# Designing a Nanobody Loop for a Greasy, Positively Charged Surface

How does one loop satisfy a surface that is both oily and strongly charged? The target here is a DUF493 domain-containing protein from a Spirochaetaceae bacterium. The site combines exposed hydrophobic side chains with a cluster of positive ones, so a binder needs nonpolar surface for the first and negative charge for the second, each in the right place. Every structure and every outcome below is a prediction model's reading of the interface, not a laboratory measurement.

Target sequence: MEDQAPSCSGPFGGATVNYPVQFDLRIIYLKAEVPADLEARLRDLLKTLEVPCSLIQGVAKPEGRYGRMGARVRVDSALIMKKLYAAVAAIPGVKAVF

Starting nanobody sequence: QVQLQESGGGLVQAGGSLRLSCAASGRTSSIYAMGWFRQAPGKEREFVAAIRWSGGSTKYVDSVKGRFTISRDNSKNTVYLEMNSLKPEDTAVYYCGADDWDLRSLSEEYYYGYWGQGTQVTVSS

On the target, strand residues I28, Y66 and F98 supply hydrophobic surface, while R26, R65 and R68 supply positive charge. Nearby loops add K61 and the negatively charged E63. The binder is a nanobody, numbered sequentially along its chain, and most substitutions fall in its long third loop, CDR3. The model finds no dependable placement for the starting design, so its contacts cannot be described. It serves as the first template.

## S107D

S107D replaces a small polar serine in CDR3 with a negatively charged aspartate. The sequence containing S107D is predicted to bind the target with about the same tightness as the template. Neither residue has a dependable placement against the target, so the contacts cannot say why the added charge matters so little. The template stays unchanged.

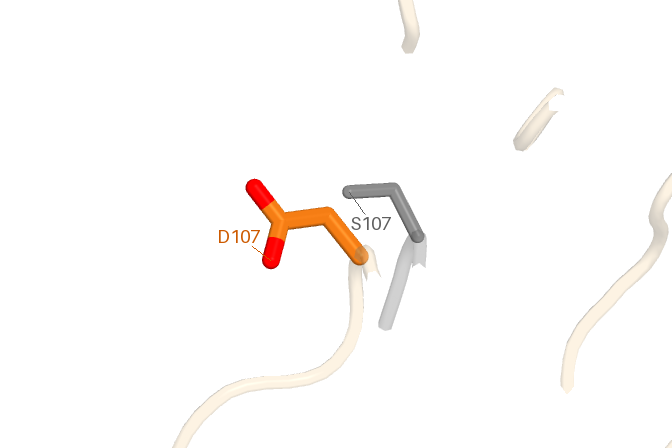
S107D in close-up, with the old side chain in gray and the new one in orange; no target residue (blue) is close enough to be drawn. The close-ups each come from a single predicted structure, whose polar contacts are dashed; the description keeps to bonds found in a majority of the models.

## W101Y

W101Y exchanges the large double ring of tryptophan in CDR3 for the smaller, more polar ring of tyrosine. Binding to the target under W101Y is predicted to be impaired. No reliable contacts exist for either version. Lost aromatic surface is a reasonable inference, given the hydrophobic patches on the target. The template keeps W101.

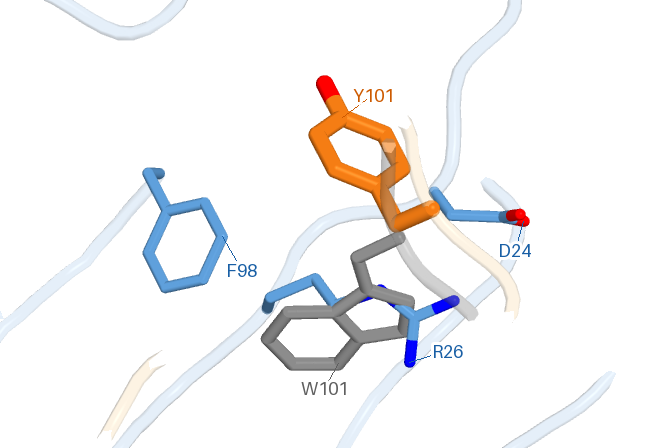
W101Y near target residues D24, R26 and F98, with the old binder laid onto the new pose.

## D100T + Y110D

This variant carries two CDR3 substitutions: D100T removes a negative charge, and Y110D replaces an aromatic ring with one. Think of D100T + Y110D as a predicted downgrade to binding. The model places neither position with confidence, before or after. The drop may reflect the lost charge, the lost ring or both; nothing here separates them. Neither substitution is carried forward.

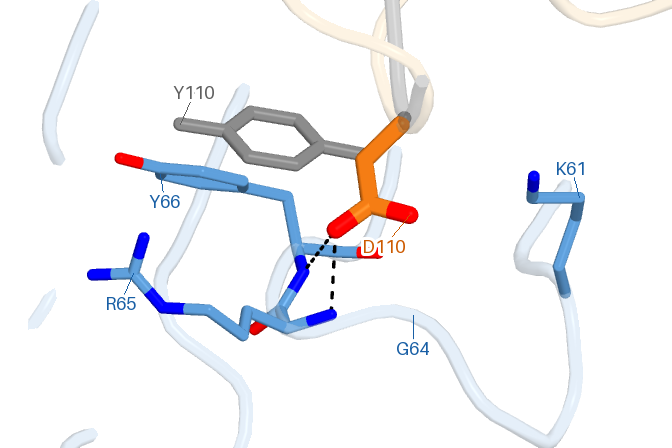
Y110D near target residues K61, G64, R65 and Y66, with the old binder laid onto the new pose.

## Y114R

Y114R puts a long, positively charged arginine in place of tyrosine near the end of CDR3. The sequence containing Y114R is predicted to bind the target about as tightly as the template. The arginine side chain does form a modelled hydrogen bond to the backbone of the target's K61, where the template had no dependable contact. One new hydrogen bond evidently need not raise the overall prediction. Y114 remains.

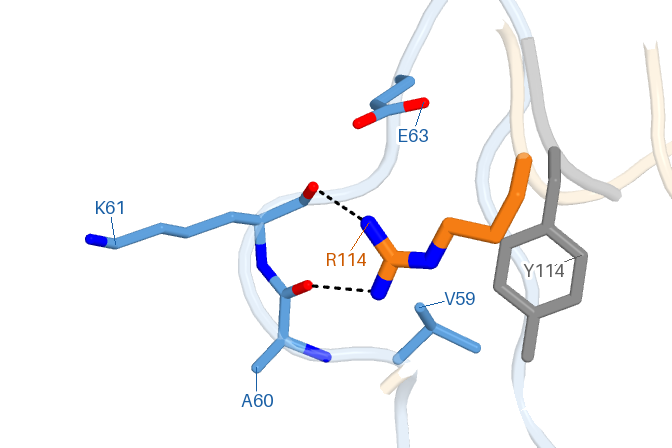
Y114R near target residues V59, A60, K61 and E63.

## G55D

G55D moves to the second loop, CDR2, and gives a bare glycine a negatively charged side chain. Binding to the target under G55D is predicted to be preserved, with no clear change either way. Position 55 has no trustworthy placement in either version, so the contacts offer no explanation. The template keeps G55.

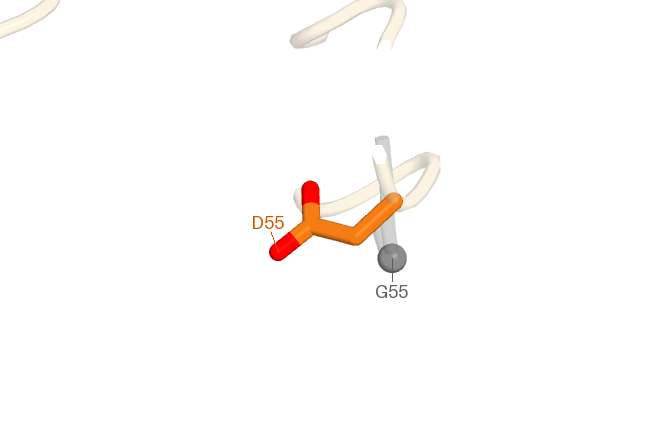
G55D in CDR2, with no target residue close enough to be drawn.

## S105E + Y110M

Two CDR3 substitutions arrive together: S105E adds a negative charge, and Y110M replaces tyrosine with flexible, nonpolar methionine. Think of S105E + Y110M as a predicted upgrade to binding. M110 now lies against the target's I28 and Y66, whereas E105 makes no lasting contact. Methionine's nonpolar chain plausibly suits that hydrophobic pair, but the two substitutions were never tested apart, so the credit stays shared. Both enter the template.

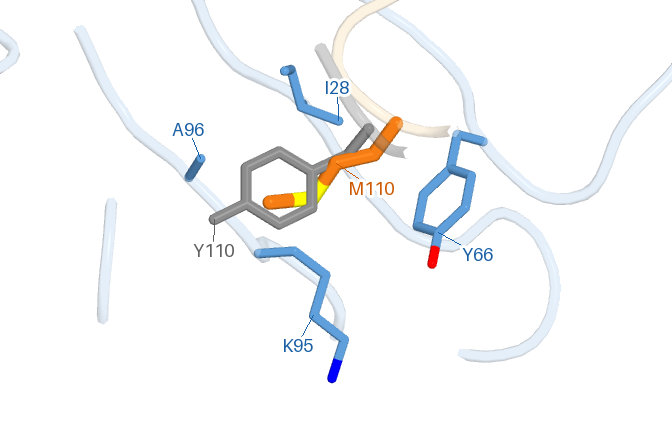
Y110M near target residues I28, Y66, K95 and A96.

## G55D in the S105E + Y110M template

The same CDR2 substitution, glycine to aspartate, is now made in the new template. The sequence containing G55D is again predicted to bind with essentially unchanged tightness. The model now gives a usable pose, and in it neither G55 nor D55 holds any lasting contact with the target. A position this detached plausibly has little influence. G55 stays.

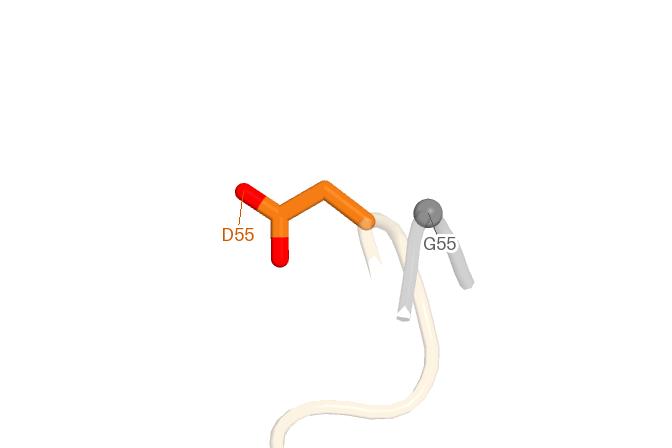
G55D in the updated template, with no target residue close enough to be drawn.

## Y111R

Y111R replaces a CDR3 tyrosine with positively charged arginine. Binding to the target under Y111R is predicted to be impaired. In the template, the ring of Y111 rests against the target's I28 and F98, and its backbone hydrogen-bonds to R68. With arginine, the model loses its dependable placement. A likely reason is that arginine gives up the aromatic ring that covered those two hydrophobic residues. Y111 is retained.

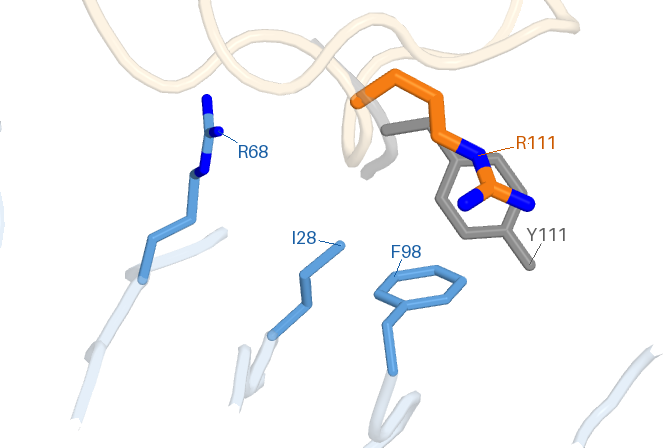
Y111R near target residues I28, R68 and F98.

## D99Y

D99Y, at the start of CDR3, swaps a negatively charged aspartate for a large aromatic tyrosine. Think of D99Y as a large predicted upgrade to binding. Yet neither D99 nor Y99 holds a lasting contact with the target. Instead, the whole pose shifts. W101 gives up I27 and a backbone hydrogen bond to R26 but gains F98; D102 forms a salt bridge with R26; L103 leaves F98; and R104 comes near R26, a pairing of like charges. These mixed changes do not fully explain so large a gain. D99Y joins the template.

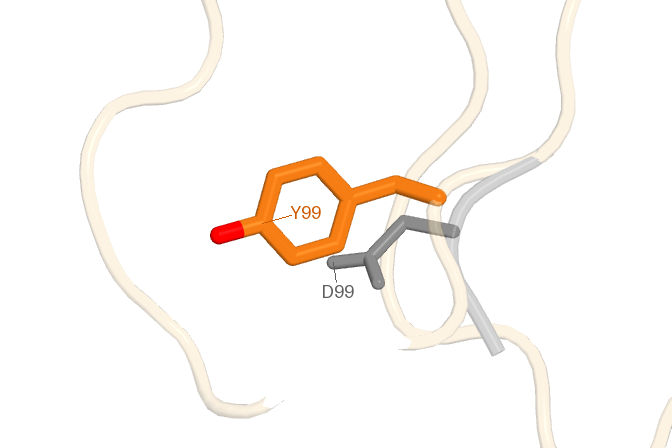
D99Y with the old binder laid onto the new pose; no target residue is close enough to be drawn.

## R104I

R104I replaces a long, positively charged CDR3 arginine with a shorter, nonpolar isoleucine. The sequence containing R104I is predicted to bind the target much more loosely. On paper, removing R104 relieves its repulsion with the target's R26. But R104 also lies along F98, and the variant has no dependable pose. The inference is that the reach of the arginine side chain is worth more than the relief. R104 stays.

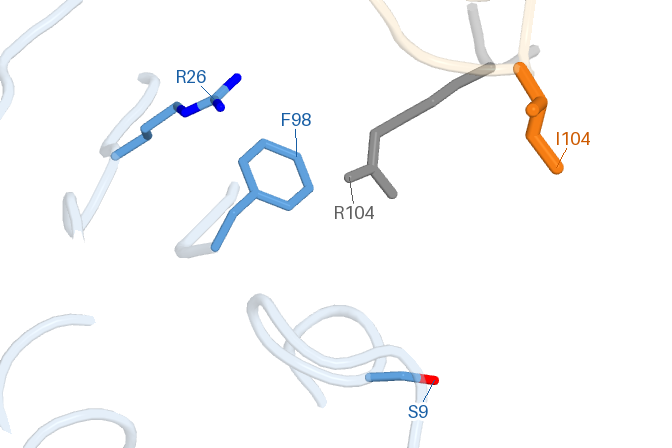
R104I near target residues S9, R26 and F98.

## Y114E

Y114E replaces tyrosine with negatively charged glutamate. Binding to the target under Y114E is predicted to be severely impaired. Y114 makes only slight contact with the target's E63, and the variant loses its reliable placement. Setting a second negative charge beside E63 probably brings repulsion. The template keeps Y114.

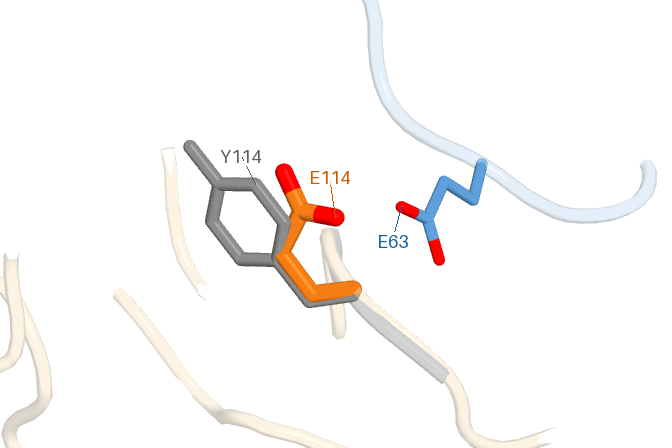
Y114E near target residue E63, with the variant laid onto the earlier design's pose.

## G113E

G113E gives a CDR3 glycine a negatively charged side chain. Think of G113E as a large predicted downgrade to binding. In the template, G113 and the target's E63 are joined by a hydrogen bond between their backbones; the variant shows no dependable contact. As at position 114, a negative charge so near E63 is a plausible cause. G113 remains for now.

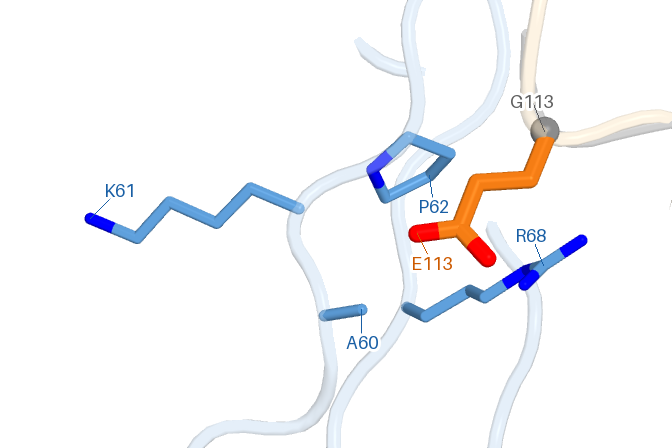
G113E near target residues A60, K61, P62 and R68, with the variant laid onto the earlier design's pose.

## E109D

E109D is the subtlest kind of substitution: the negative charge stays, and the side chain shortens by one carbon. The sequence containing E109D is nevertheless predicted to bind much more loosely. E109 forms a salt bridge with the target's R65 and rests against R65 and Y66, whereas D109 has no trustworthy placement. Since the charge is the same, the shorter reach is the likely culprit. E109 is kept.

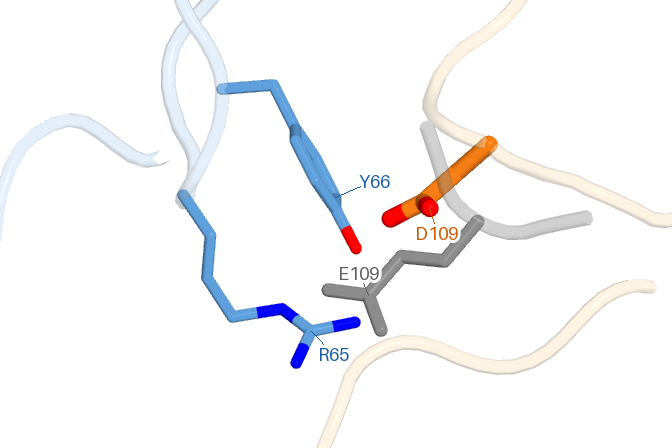
E109D near target residues R65 and Y66.

## W101E

W101E replaces tryptophan with a smaller, negatively charged glutamate. Binding to the target under W101E is predicted to be severely impaired, even though E101 gains salt bridges with the target's R26 and R68. W101 had covered R26, I28, R68 and F98; glutamate keeps only its contact with the two arginines. Elsewhere, D102 loses its salt bridge with R26, R104 moves away from R26, and Y111 leaves F98. New charge pairs apparently do not repay the lost aromatic surface. W101 stays.

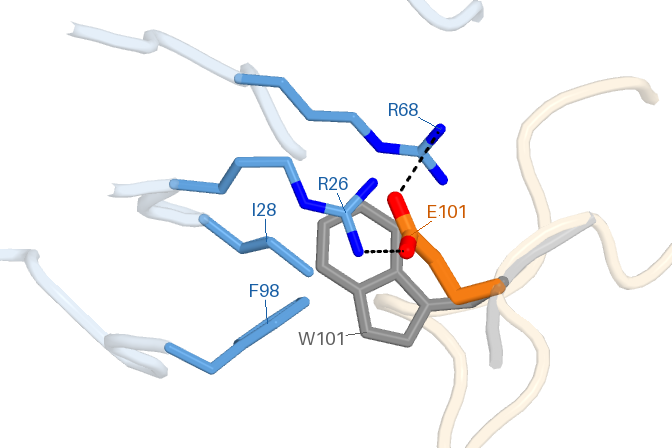
W101E near target residues R26, I28, R68 and F98.

## Y114F

Y114F keeps the aromatic ring and removes only tyrosine's hydroxyl group. Think of Y114F as a predicted downgrade to binding. Both residues make the same slight contact with the target's E63, so the contacts do not explain the loss. The template keeps Y114.

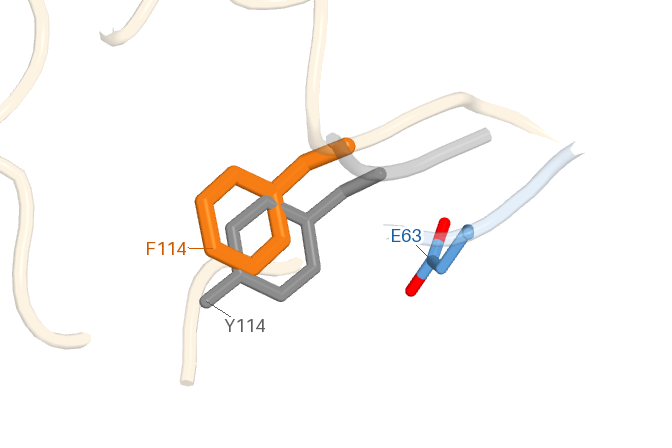
Y114F near target residue E63.

## D100S + R104H

This variant joins D100S, which removes a negative charge, to R104H, which exchanges arginine for a shorter histidine ring. The sequence containing D100S + R104H is predicted to bind the target much more loosely. D100 had a salt bridge with the target's R68, and R104 lay along F98 close to R26; neither replacement is placed dependably. R104I was similarly costly by itself, so losing the arginine may be enough, but the share due to D100S is unknown. Both original residues stay.

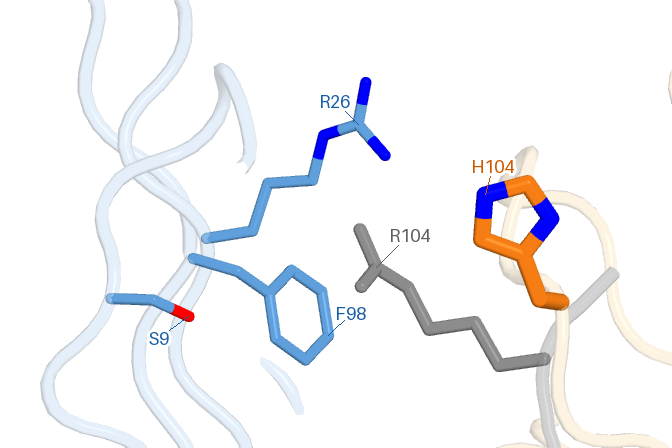
R104H near target residues S9, R26 and F98.

## E109D + Y112L

E109D returns, now with Y112L, which trades an aromatic ring for a smaller nonpolar side chain. Binding to the target under E109D + Y112L is predicted to be severely impaired. The salt bridge from E109 to the target's R65 disappears, as does the light contact of Y112 with E63 and R68. E109D alone had a comparable effect and may account for the result, leaving Y112L unjudged. Neither is carried forward.

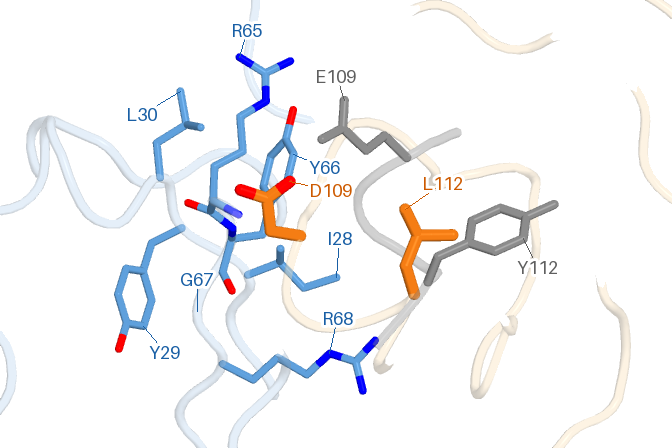
E109D + Y112L near target residues including I28, R65, Y66 and R68, with the variant laid onto the earlier design's pose.

## Y111N

Y111N replaces tyrosine with small, polar, uncharged asparagine. Think of Y111N as a large predicted downgrade to binding. The contacts of Y111 with the target's I28 and F98, and its backbone hydrogen bond to R68, no longer appear in any dependable pose. Asparagine adds no charge, so this loss, like that of Y111R, fits the absence of the aromatic ring. Y111 stays.

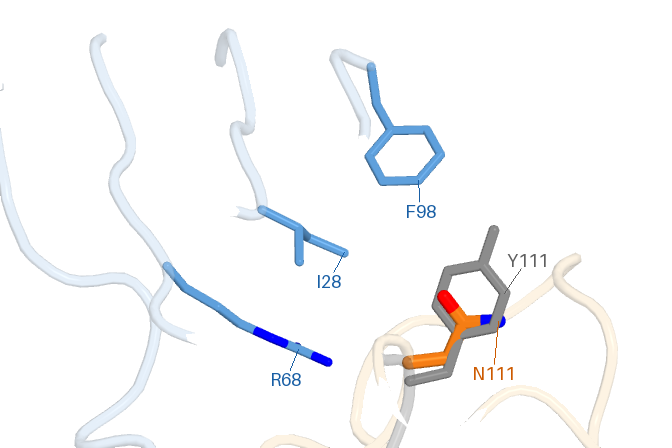
Y111N near target residues I28, R68 and F98.

## G113H

G113H returns to position 113 and gives the glycine an aromatic histidine side chain. The sequence containing G113H is predicted to bind the target more tightly. The backbone hydrogen bond with the target's E63 gives way to contact between H113 and V59, K61 and R68. The pose shifts too: L103 reaches F98 and Y114 meets K61, while W101 leaves F98, D102 loses its salt bridge with R26, and R104 moves away from R26. Histidine's ring plausibly offers useful surface without the negative charge of G113E. G113H enters the template.

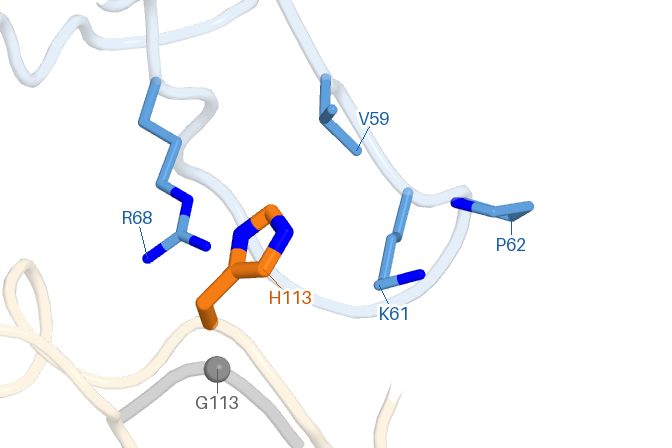
G113H near target residues V59, K61, P62 and R68.

## The final design

The best design overall carries S105E, Y110M, D99Y and G113H, and is predicted to bind far better than the starting nanobody. The model's confidence in its interface is moderate.

Final nanobody sequence: QVQLQESGGGLVQAGGSLRLSCAASGRTSSIYAMGWFRQAPGKEREFVAAIRWSGGSTKYVDSVKGRFTISRDNSKNTVYLEMNSLKPEDTAVYYCGAYDWDLRELSEEMYYHYWGQGTQVTVSS

In this pose, D100 and E109 form salt bridges with the target's R68 and R65. W101, M110 and Y111 share I28, with M110 also reaching Y66 and A96, and Y111 reaching F98, where L103 joins it. H113 and Y114 both meet K61, and the framework residue W115 rests against E63.

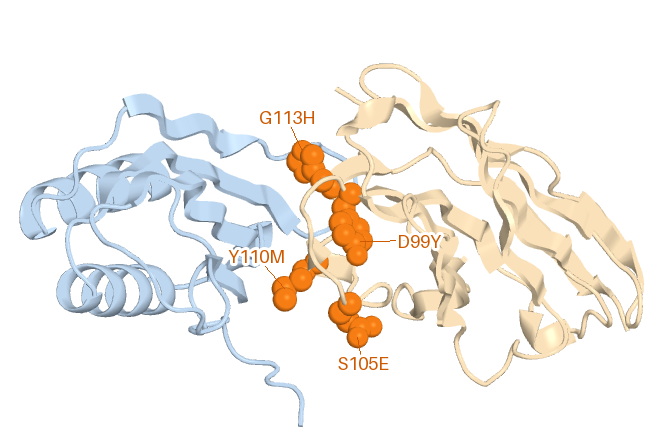
The whole final complex, with the target in pale blue, the binder in pale orange and the side chains that differ from the start as orange spheres.

## What this target wants from a binder

The predictions favor a CDR3 that covers the hydrophobic strand surface and places negative charge precisely. Position 101 wants tryptophan: neither a smaller ring nor a charged side chain replaces it. Position 111 wants tyrosine, since both arginine and asparagine lose ground. At 110, nonpolar methionine looks suitable, though it was only tested alongside S105E.

For the arginines, position 109 wants glutamate specifically; aspartate has the charge but apparently not the reach. An acid at 100 is reasonable opposite R68, but it was only ever replaced together with another residue. Position 104 favors arginine, even though its contacts are absent from the final pose.

Near E63 and K61, avoid glutamate at 113 and 114. Histidine suits 113, and tyrosine is the safest choice at 114, where phenylalanine does worse and arginine was neutral only in the starting design. Tyrosine at 99 helps greatly without touching the target, a reminder that a residue can matter through the pose of its loop. Aspartate at 55 or 107 changes little.